A flat stretch of β-strand offers a binder few pockets to fill. The one here is harder still, because aromatic rings sit among arginines and acidic side chains, with polar loops along the edge. A binder has to cover the rings, give the charges partners, and satisfy the loop backbone, all with a few helices. The target is a single-stranded DNA-binding protein from Actinomycetes, or possibly one domain of it. The binder is a 94-residue minibinder. Nobody has measured binding here: the structures and the effects of every change come from a structure prediction model.

Target sequence: MDEQNEQRQERAKLRPRQALVGYIDSEPRLTYGQSGVPRLYTRVGVEHFRRDGEDSFVKTGTTFHDMVLFRKTAEEASQKFQQDDRFVAQGYVREFTDQHGNEREEFVATKIGHDMMWTPYTVDRAPQQEAPQREAPGLNRSQAIERDDRPAQQHEPAVMSH

Starting binder sequence: GREEELRELAREARAALRALAEKFGLTEEIYRILERLIEEAAEQGLIENVLNEFYIALDEPDAGEADGFFAAVAQFMSRDLRREFERAVREFRQ

This is the structural model for those sequences.
């Protein structure tokens, strides 16, 4: 009994994923490959710093990297990001050999957001088509709508306010 | 919610995998291992990464070498699955 519970607890530990913090250096370009899937390409800048005193830091330079996004995220980002925007993106570094034989790398992002400390924005809180749905008993049970109490975020067909 | 999203992502990944199997001439063993990768990735929140690698491989201008694709997807596999995959890939190359 204790051994299986320990294995379950170890498997449930927090497992963070990679993030890239930087800024959009080139105007994002949206294209469609042979598969027809949307692909967004942009060059991104990453600034580097080192400590040069007790409470002092100096910028040592900027490196530039390729970043790509795919699918719906690519289309949304093409509408919402422009040159100079600061971002935080979740993804991974992909290494490959290009058509000229050179080793290359790119960051393949699956999620991207503005770094809100750099970009003021207002959050639109109007209902979305498929917002996460909390399952809790409520006053609306008397209206013949039953919801699971927890924990699932269940999809209901034709619910536009999700 | 996320359950519906995962179902749709898995469906897309399986369709992409079928196209990749034709493009690279994948063996039945490699195909089944990649199906298990889709399931593993969905449980571990990595399915978008796997799907993106599938699309990258499909978008190559020609058939190209499958080795780049194999190396890319192996990074998302559990240790045991990766060991099975690398063995199957060695046999595929022969």

In the starting design, helix 3 of the binder does most of the work. Its N49 and E53 meet the target's Y92, N52 and I56 cover F70, Y55 sits against V37 and R71, and D59 hydrogen-bonds to the loop at Q34 and S35. From helix 1, binder E12 pairs with the target's R71, and from helix 4, Q75 and F76 rest on Y92.

The first design carries G1->R + I56->V. It is predicted to bind far more weakly, so the starting design remains the current lead. Binder G1 lies in a loop and has no steady contact with the target. I56, on helix 3, covers the target's F70 and R94. The model no longer places the binder confidently, so there are no new contacts to compare. Valine is smaller than isoleucine and may cover F70 less well, but the pair doesn't show which replacement matters.

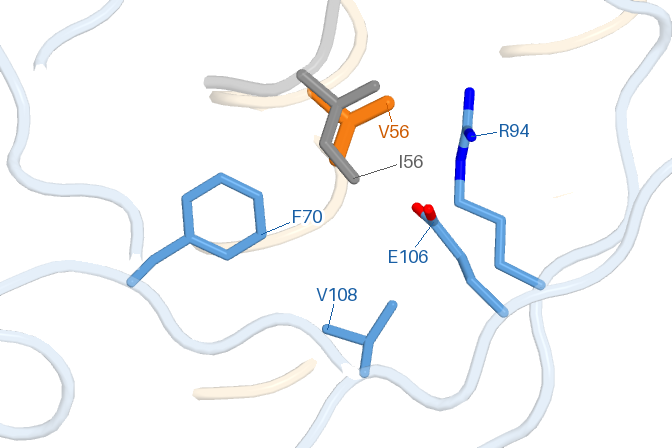
Close-up of I56->V, with the old side chain in gray, the new one in orange and target residues F70, R94, E106 and V108 in blue. Here and below, any dashes link polar atoms that lie close in one sampled model; the discussion ignores those that don't recur across predictions.

Next comes E3->R + N52->T + I56->G. The predicted effect is strongly negative, and the lead is unchanged. E3, on helix 1, has no steady partner, while N52 and I56 both lean on the target's F70, with N52 also reaching V108 and I56 reaching R94. Once again the binder has no confident placement. Glycine has no side chain to cover F70, which probably hurts, though three replacements at once leave the blame shared.

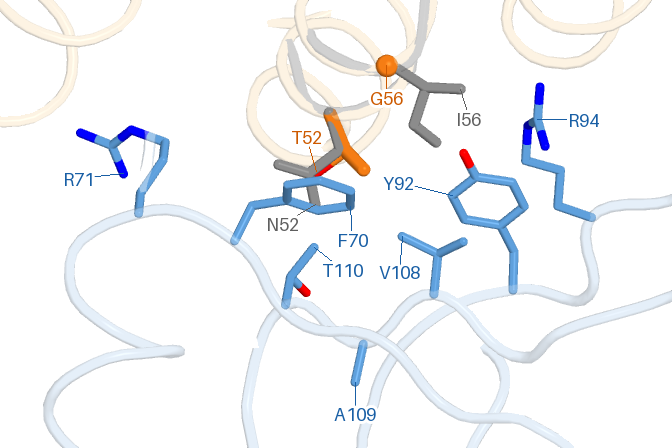
Close-up of N52->T and I56->G, with the variant laid onto the earlier design's pose, near target residues F70, R71, Y92, R94, V108, A109 and T110.

N52->S is tried alone. This design is predicted to bind more tightly and becomes the current lead, so S52 is carried forward. N52 touched the target's F70 and V108; S52 keeps F70 and gives up V108. Binder R2 also comes near the target's K111, a pairing of like charges that should not help. The contacts therefore don't explain the gain, although a smaller side chain may relieve crowding against the strands.

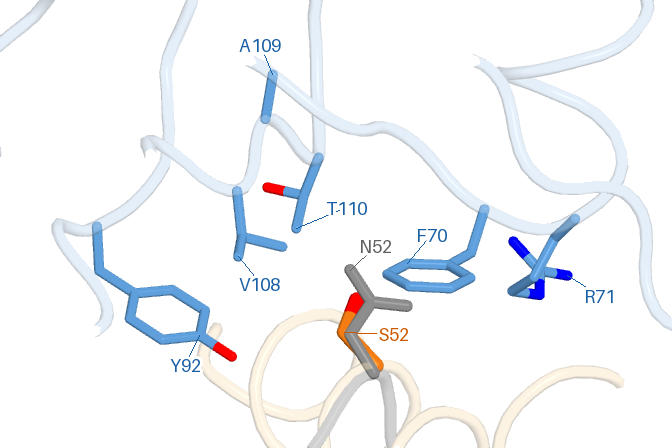
Close-up of N52->S near target residues F70, R71, Y92, V108, A109 and T110.

The following design combines R2->N + L9->N + Y55->K. Predicted binding is far weaker, and the lead stays as it was. The first two positions are on helix 1, where R2 sits near the target's K111 and L9 just grazes R71. Y55, on helix 3, lies against the target's V37 and R71. The model finds no dependable pose for the variant. Lysine would bring a positive charge toward the target's R71, a likely source of repulsion, but the three changes can't be separated.

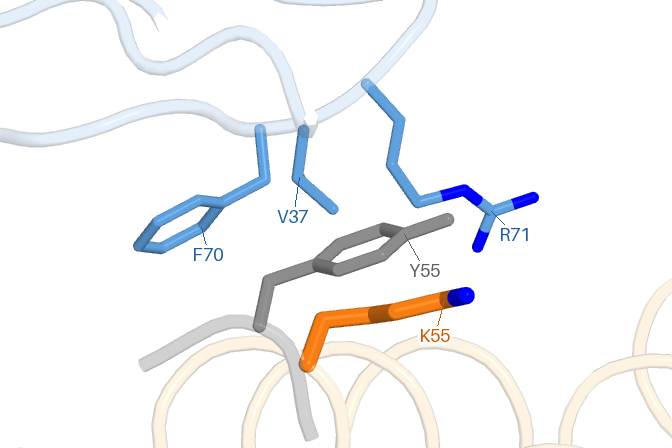
Close-up of Y55->K near target residues V37, F70 and R71.

E48->H + N49->D + E53->M changes three helix 3 positions together. The design is predicted to bind more weakly, and none of it is kept. H48 still touches the target's T110 but loses the salt bridge E48 made with K111. D49 stays on Y92 and gains a salt bridge with R17. M53 touches Y92, R94 and V108, yet gives up both the hydrogen bond to Y92 and the salt bridge to R94. The whole pose shifts, and binder E60 now pairs with R94. One plausible cost is the lost charge pairing at positions 48 and 53, since neither new side chain carries a negative charge.

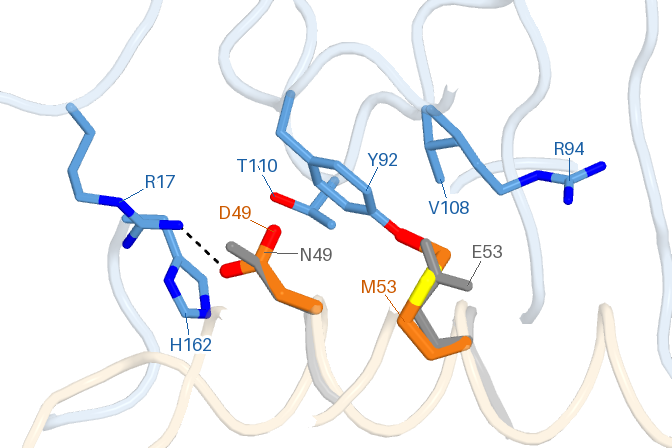
Close-up of N49->D and E53->M, with the old binder laid onto the new pose, near target residues R17, Y92, R94, V108, T110 and H162.

In Q44->E + A71->R, one replacement is on helix 2 and the other on helix 4. The predicted effect is positive, and both join the lead. Q44 had no steady contact; E44 forms a salt bridge with the target's R15, touches R11, and makes a hydrogen bond to R17 through its own backbone. Neighboring binder E43 also pairs with R11. Neither A71 nor R71 makes a steady contact in this comparison. A negative charge facing a cluster of arginines is the likelier source of the gain, but position 71 changed too, so this isn't proved.

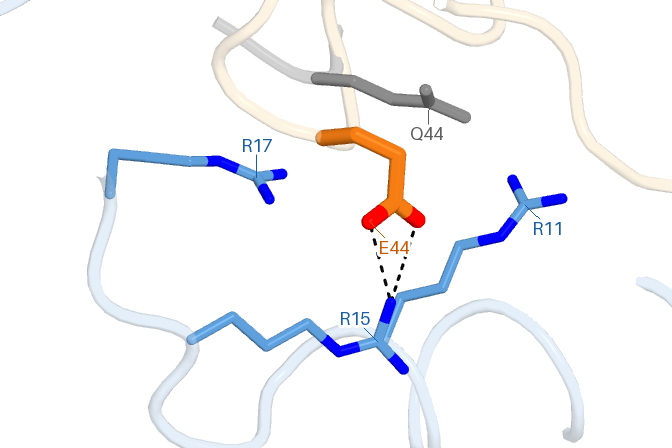
Close-up of Q44->E near target residues R11, R15 and R17.

The next design carries E12->Y + E48->A + P61->V. It is predicted to bind far more weakly, and the lead doesn't change. E12 holds a salt bridge with the target's R71, E48 pairs with K111 and touches T110, and the loop residue P61 only brushes Q34. The variant has no confident pose. Replacing two acids with uncharged side chains removes two charge pairings, which may account for much of the loss, with the share of each unknown.

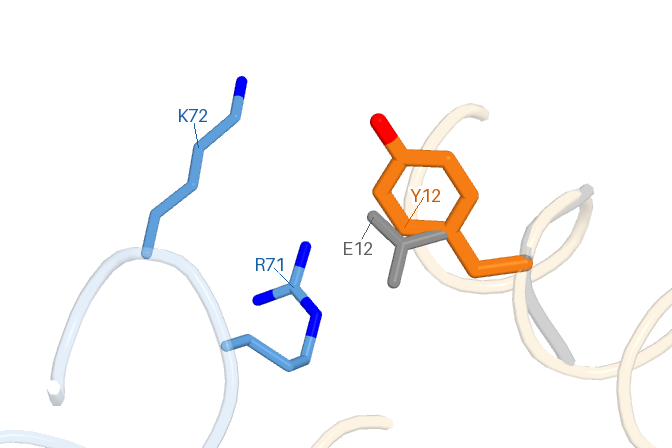
Close-up of E12->Y, with the variant laid onto the earlier design's pose, near target residues R71 and K72.

Position 52 is revisited with S52->Y on its own. Binding is predicted to be weaker, and S52 stays. On contacts alone this is a surprise: S52 touches only the target's F70, while Y52 covers F70, R71, V108 and T110 and hydrogen-bonds to the F70 backbone. More contact doesn't mean a better predicted result here. The bulky ring may be hard to accommodate, though the contacts don't show it.

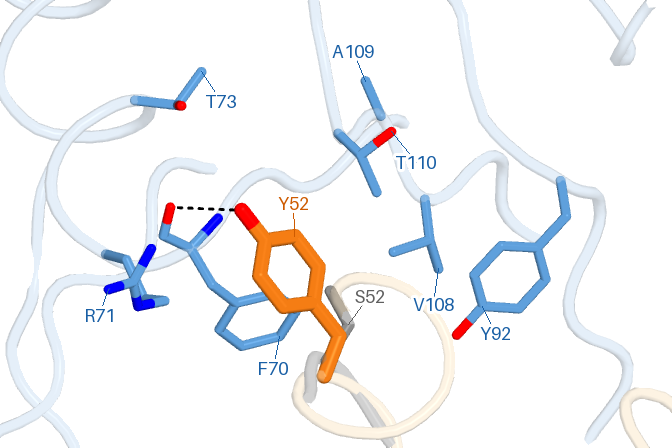
Close-up of S52->Y near target residues F70, R71, T73, Y92, V108, A109 and T110.

A19->R + G68->N places longer side chains on helices 1 and 4. The design is predicted to bind more tightly, and both replacements enter the lead. Neither A19 nor G68 had a steady contact. R19 now hydrogen-bonds to the backbone of the target's Q34 and S35 and lies against S35, while N68 touches F96 and hydrogen-bonds to the backbone of T97. The E43 pairing with R11 is lost, but E12, E53 and L58 of the binder gain contacts. New polar partners for exposed backbone are a reasonable explanation, shared between the two.

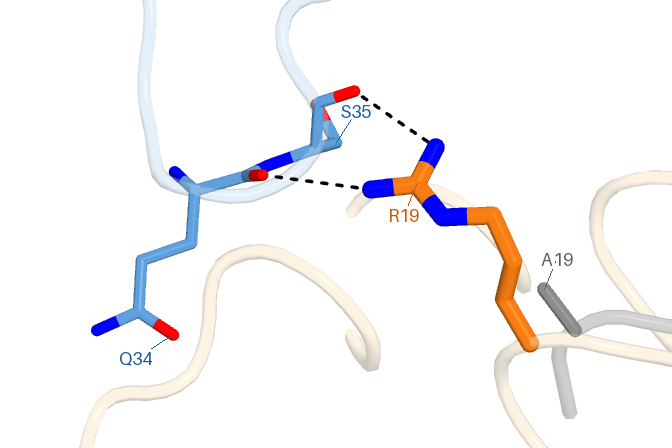
Close-up of A19->R near target residues Q34 and S35.

L46->V + D59->T alters both ends of helix 3. Predicted binding drops a great deal, and the lead is kept. V46 still rests on the target's R17, as L46 did. D59 had contacted G33 and hydrogen-bonded to S35 and to the backbone of Q34 and S35; T59 merely grazes S35. R19 loses its backbone hydrogen bonds as well. The lost loop contacts suggest that the acid at 59 matters, although L46->V may contribute.

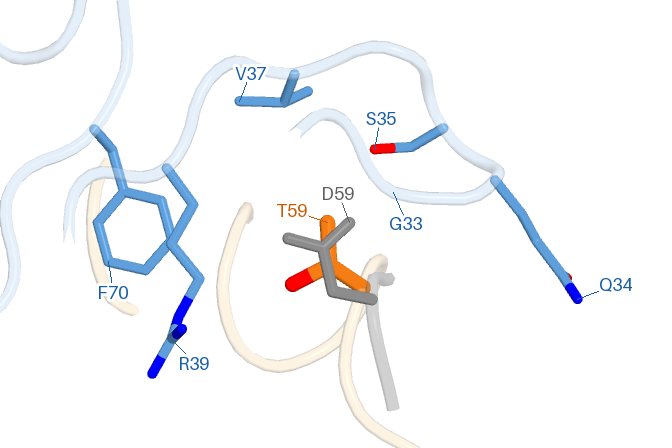
Close-up of D59->T near target residues G33, Q34, S35, V37, R39 and F70.

The design with E12->W + R19->Q + E53->D is predicted to bind more weakly, leaving the lead in place. W12 still covers the target's R71 but can't form the salt bridge. Q19 loses R19's contacts with Q34 and S35. D53 keeps its hydrogen bond to Y92 but no longer reaches R94. The pose also shifts, and binder N49 gains a backbone hydrogen bond to Y92. Lost polar and charged contacts fit the decline, but they are spread over three positions.

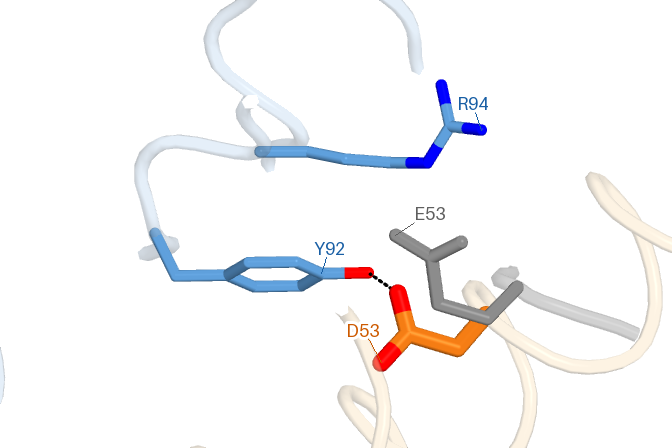
Close-up of E53->D near target residues Y92 and R94.

R19->L + L46->E comes next. The predicted effect is strongly negative, and neither replacement is adopted. L19 has no steady contact, so the hydrogen bonds to the backbone of Q34 and S35 disappear. E46 gains a salt bridge with the target's R17, which L46 had only touched. Meanwhile binder R71 loses its salt bridge with E95, hydrogen-bonding to that residue's backbone instead and touching F96. Leucine can't replace arginine's hydrogen bonds, a likely part of the loss that the new salt bridge doesn't offset.

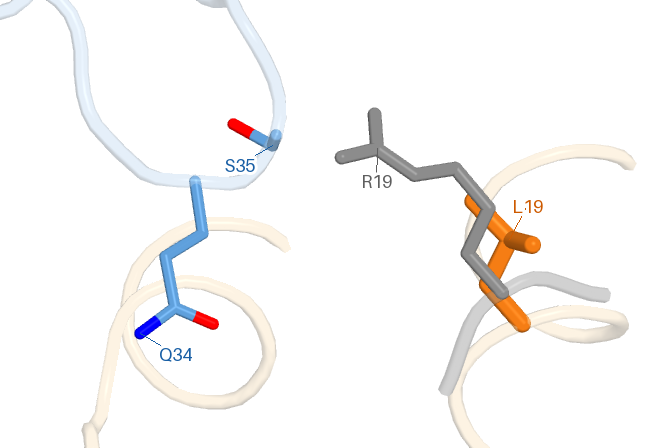
Close-up of R19->L near target residues Q34 and S35.

On helix 4, R71->W + F76->I is tried. This design is predicted to bind far more weakly, and the lead holds. In the lead, binder R71 forms salt bridges with the target's E95 and E103, while F76 rests on Y92. W71 only skims E95, I76 has no steady contact, and N68 loses its touch on F96. Removing a positive charge from beside two acids probably hurts, but the loss of the aromatic contact at 76 can't be told apart from it.

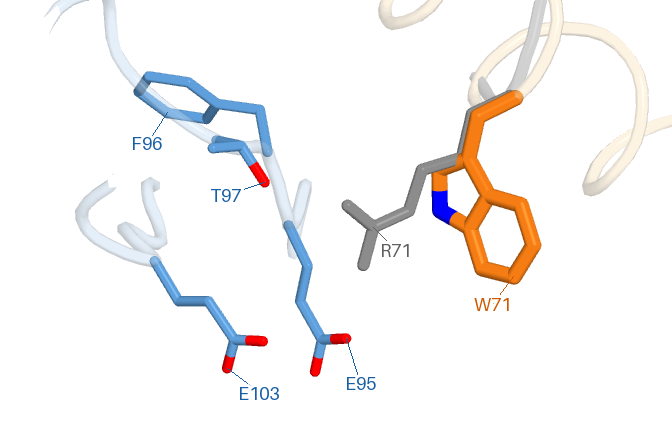
Close-up of R71->W near target residues E95, F96, T97 and E103.

E53->D returns in a new pairing, E53->D + N68->W. Binding is predicted to be much weaker, and the lead stands. D53 again keeps the hydrogen bond to the target's Y92 and again loses the salt bridge with R94, which binder E60 picks up instead. W68 gives up F96 and the T97 backbone and lies on R94. Binder R71 also loses E95 and E103. Aspartate is one carbon shorter than glutamate, which may explain the lost reach to R94, but the disruption on helix 4 is at least as broad.

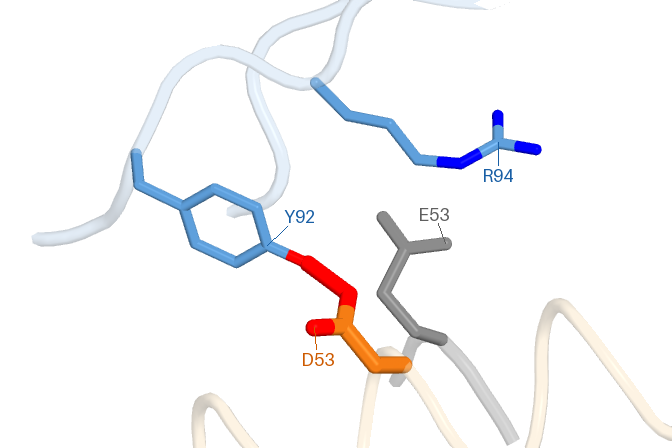
Close-up of E53->D near target residues Y92 and R94.

A single loop replacement follows, G64->I. Predicted binding is about the same, so the lead is not replaced. Neither G64 nor I64 has a steady contact with the target. With no contact gained or lost at this position, a neutral result is unsurprising.

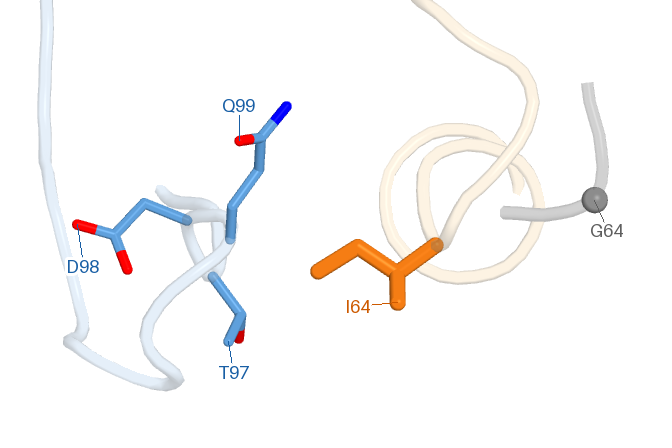
Close-up of G64->I, with the old binder laid onto the new pose, near target residues T97, D98 and Q99.

The same isoleucine appears again in I30->L + A63->P + G64->I. This design is predicted to bind more tightly, and all three replacements are carried forward. L30, on helix 2, and P63, in the loop, touch nothing steadily, just like the residues they replace. I64 now grazes the target's T97 and D98. Since G64->I alone was neutral, the gain seems to need one or both of the others. Proline can stiffen a loop, which may help, but the contacts don't settle it.

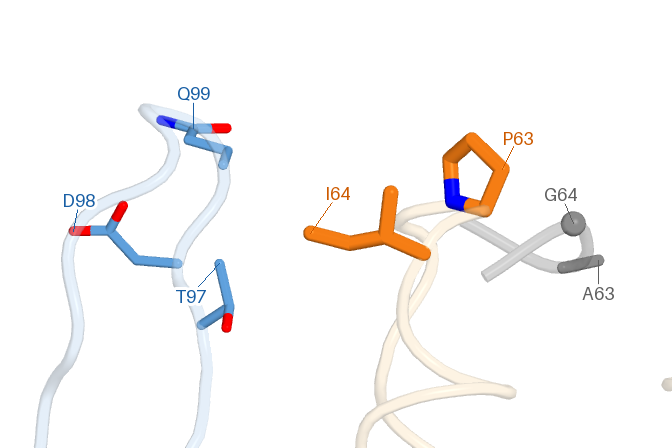
Close-up of G64->I and A63->P, with the old binder laid onto the new pose, near target residues T97, D98 and Q99.

D67->N + A72->G + E91->R covers two positions on helix 4 and one on helix 5. The predicted effect is positive, and the design takes over as the current lead with all three replacements. None of the new side chains has a steady target contact, and G72 gives up a faint touch on the target's R94. Elsewhere, binder Q75 gains contact with Y92, while E53 no longer lies against R94 but keeps its salt bridge. The direct contacts explain little. Two changes make the binder less negative, which might matter near the target's acids, but that is only a guess.

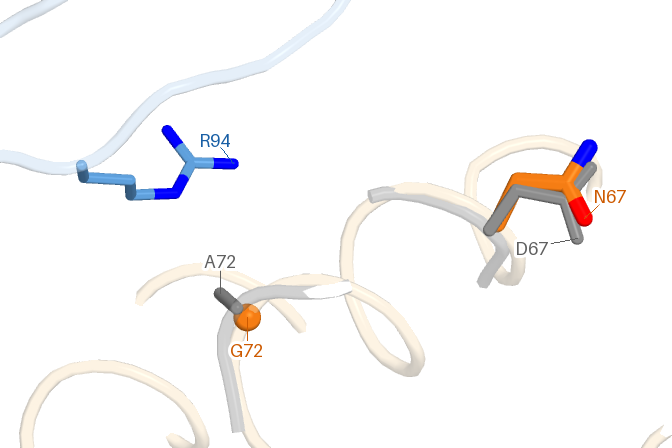
Close-up of A72->G and D67->N near target residue R94.

This last lead is the best design overall. It is predicted to bind far more tightly than the starting design, with a confidently modelled interface.

Final binder sequence: GREEELRELAREARAALRRLAEKFGLTEELYRILERLIEEAAEEGLIENVLSEFYIALDEPDPIEANNFFRGVAQFMSRDLRREFERAVRRFRQ

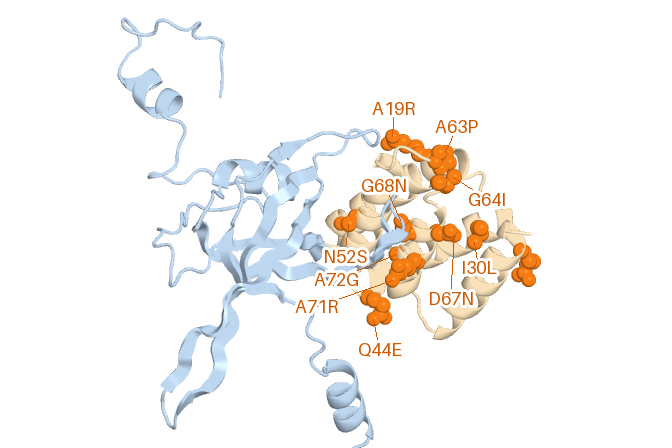
The whole final complex, with the target in pale blue, the binder in pale orange, and the side chains that differ from the start as orange spheres.

What the predictions favor is a helix 3 that covers the rings without crowding them. Position 52 gives the cleanest lesson: serine is favored over asparagine and over tyrosine, each compared singly, so a small side chain suits the strand at F70. Around it, the favored design keeps hydrophobic I56 on F70 and R94, and aromatic Y55 on V37, F70 and R71. Replacements at both places came only in combinations that did poorly.

Charge placement matters as much. The predictions favor acids facing the target's arginines: E12 toward R71, E44 toward R15, and E53 toward R94, where E53 also hydrogen-bonds to Y92. Aspartate at 53 lost the R94 pairing both times, always alongside other changes. On helix 4, the positive R71 suits the target's E95 and E103, and F76 supplies an aromatic contact to Y92.

The polar edges want hydrogen-bonding side chains: R19 and D59 at the Q34 and S35 loop, and N68 at the T97 backbone. The predictions give reason to avoid a leucine at 19, a threonine at 59 or a tryptophan at 68, though each was tried only with other replacements. Bulk added for contact alone is also a poor bet, as S52->Y shows. Finally, the gains from changes at 30, 63, 64, 67, 72 and 91 came in groups with little direct contact, so they are better treated as useful combinations than as rules about single positions.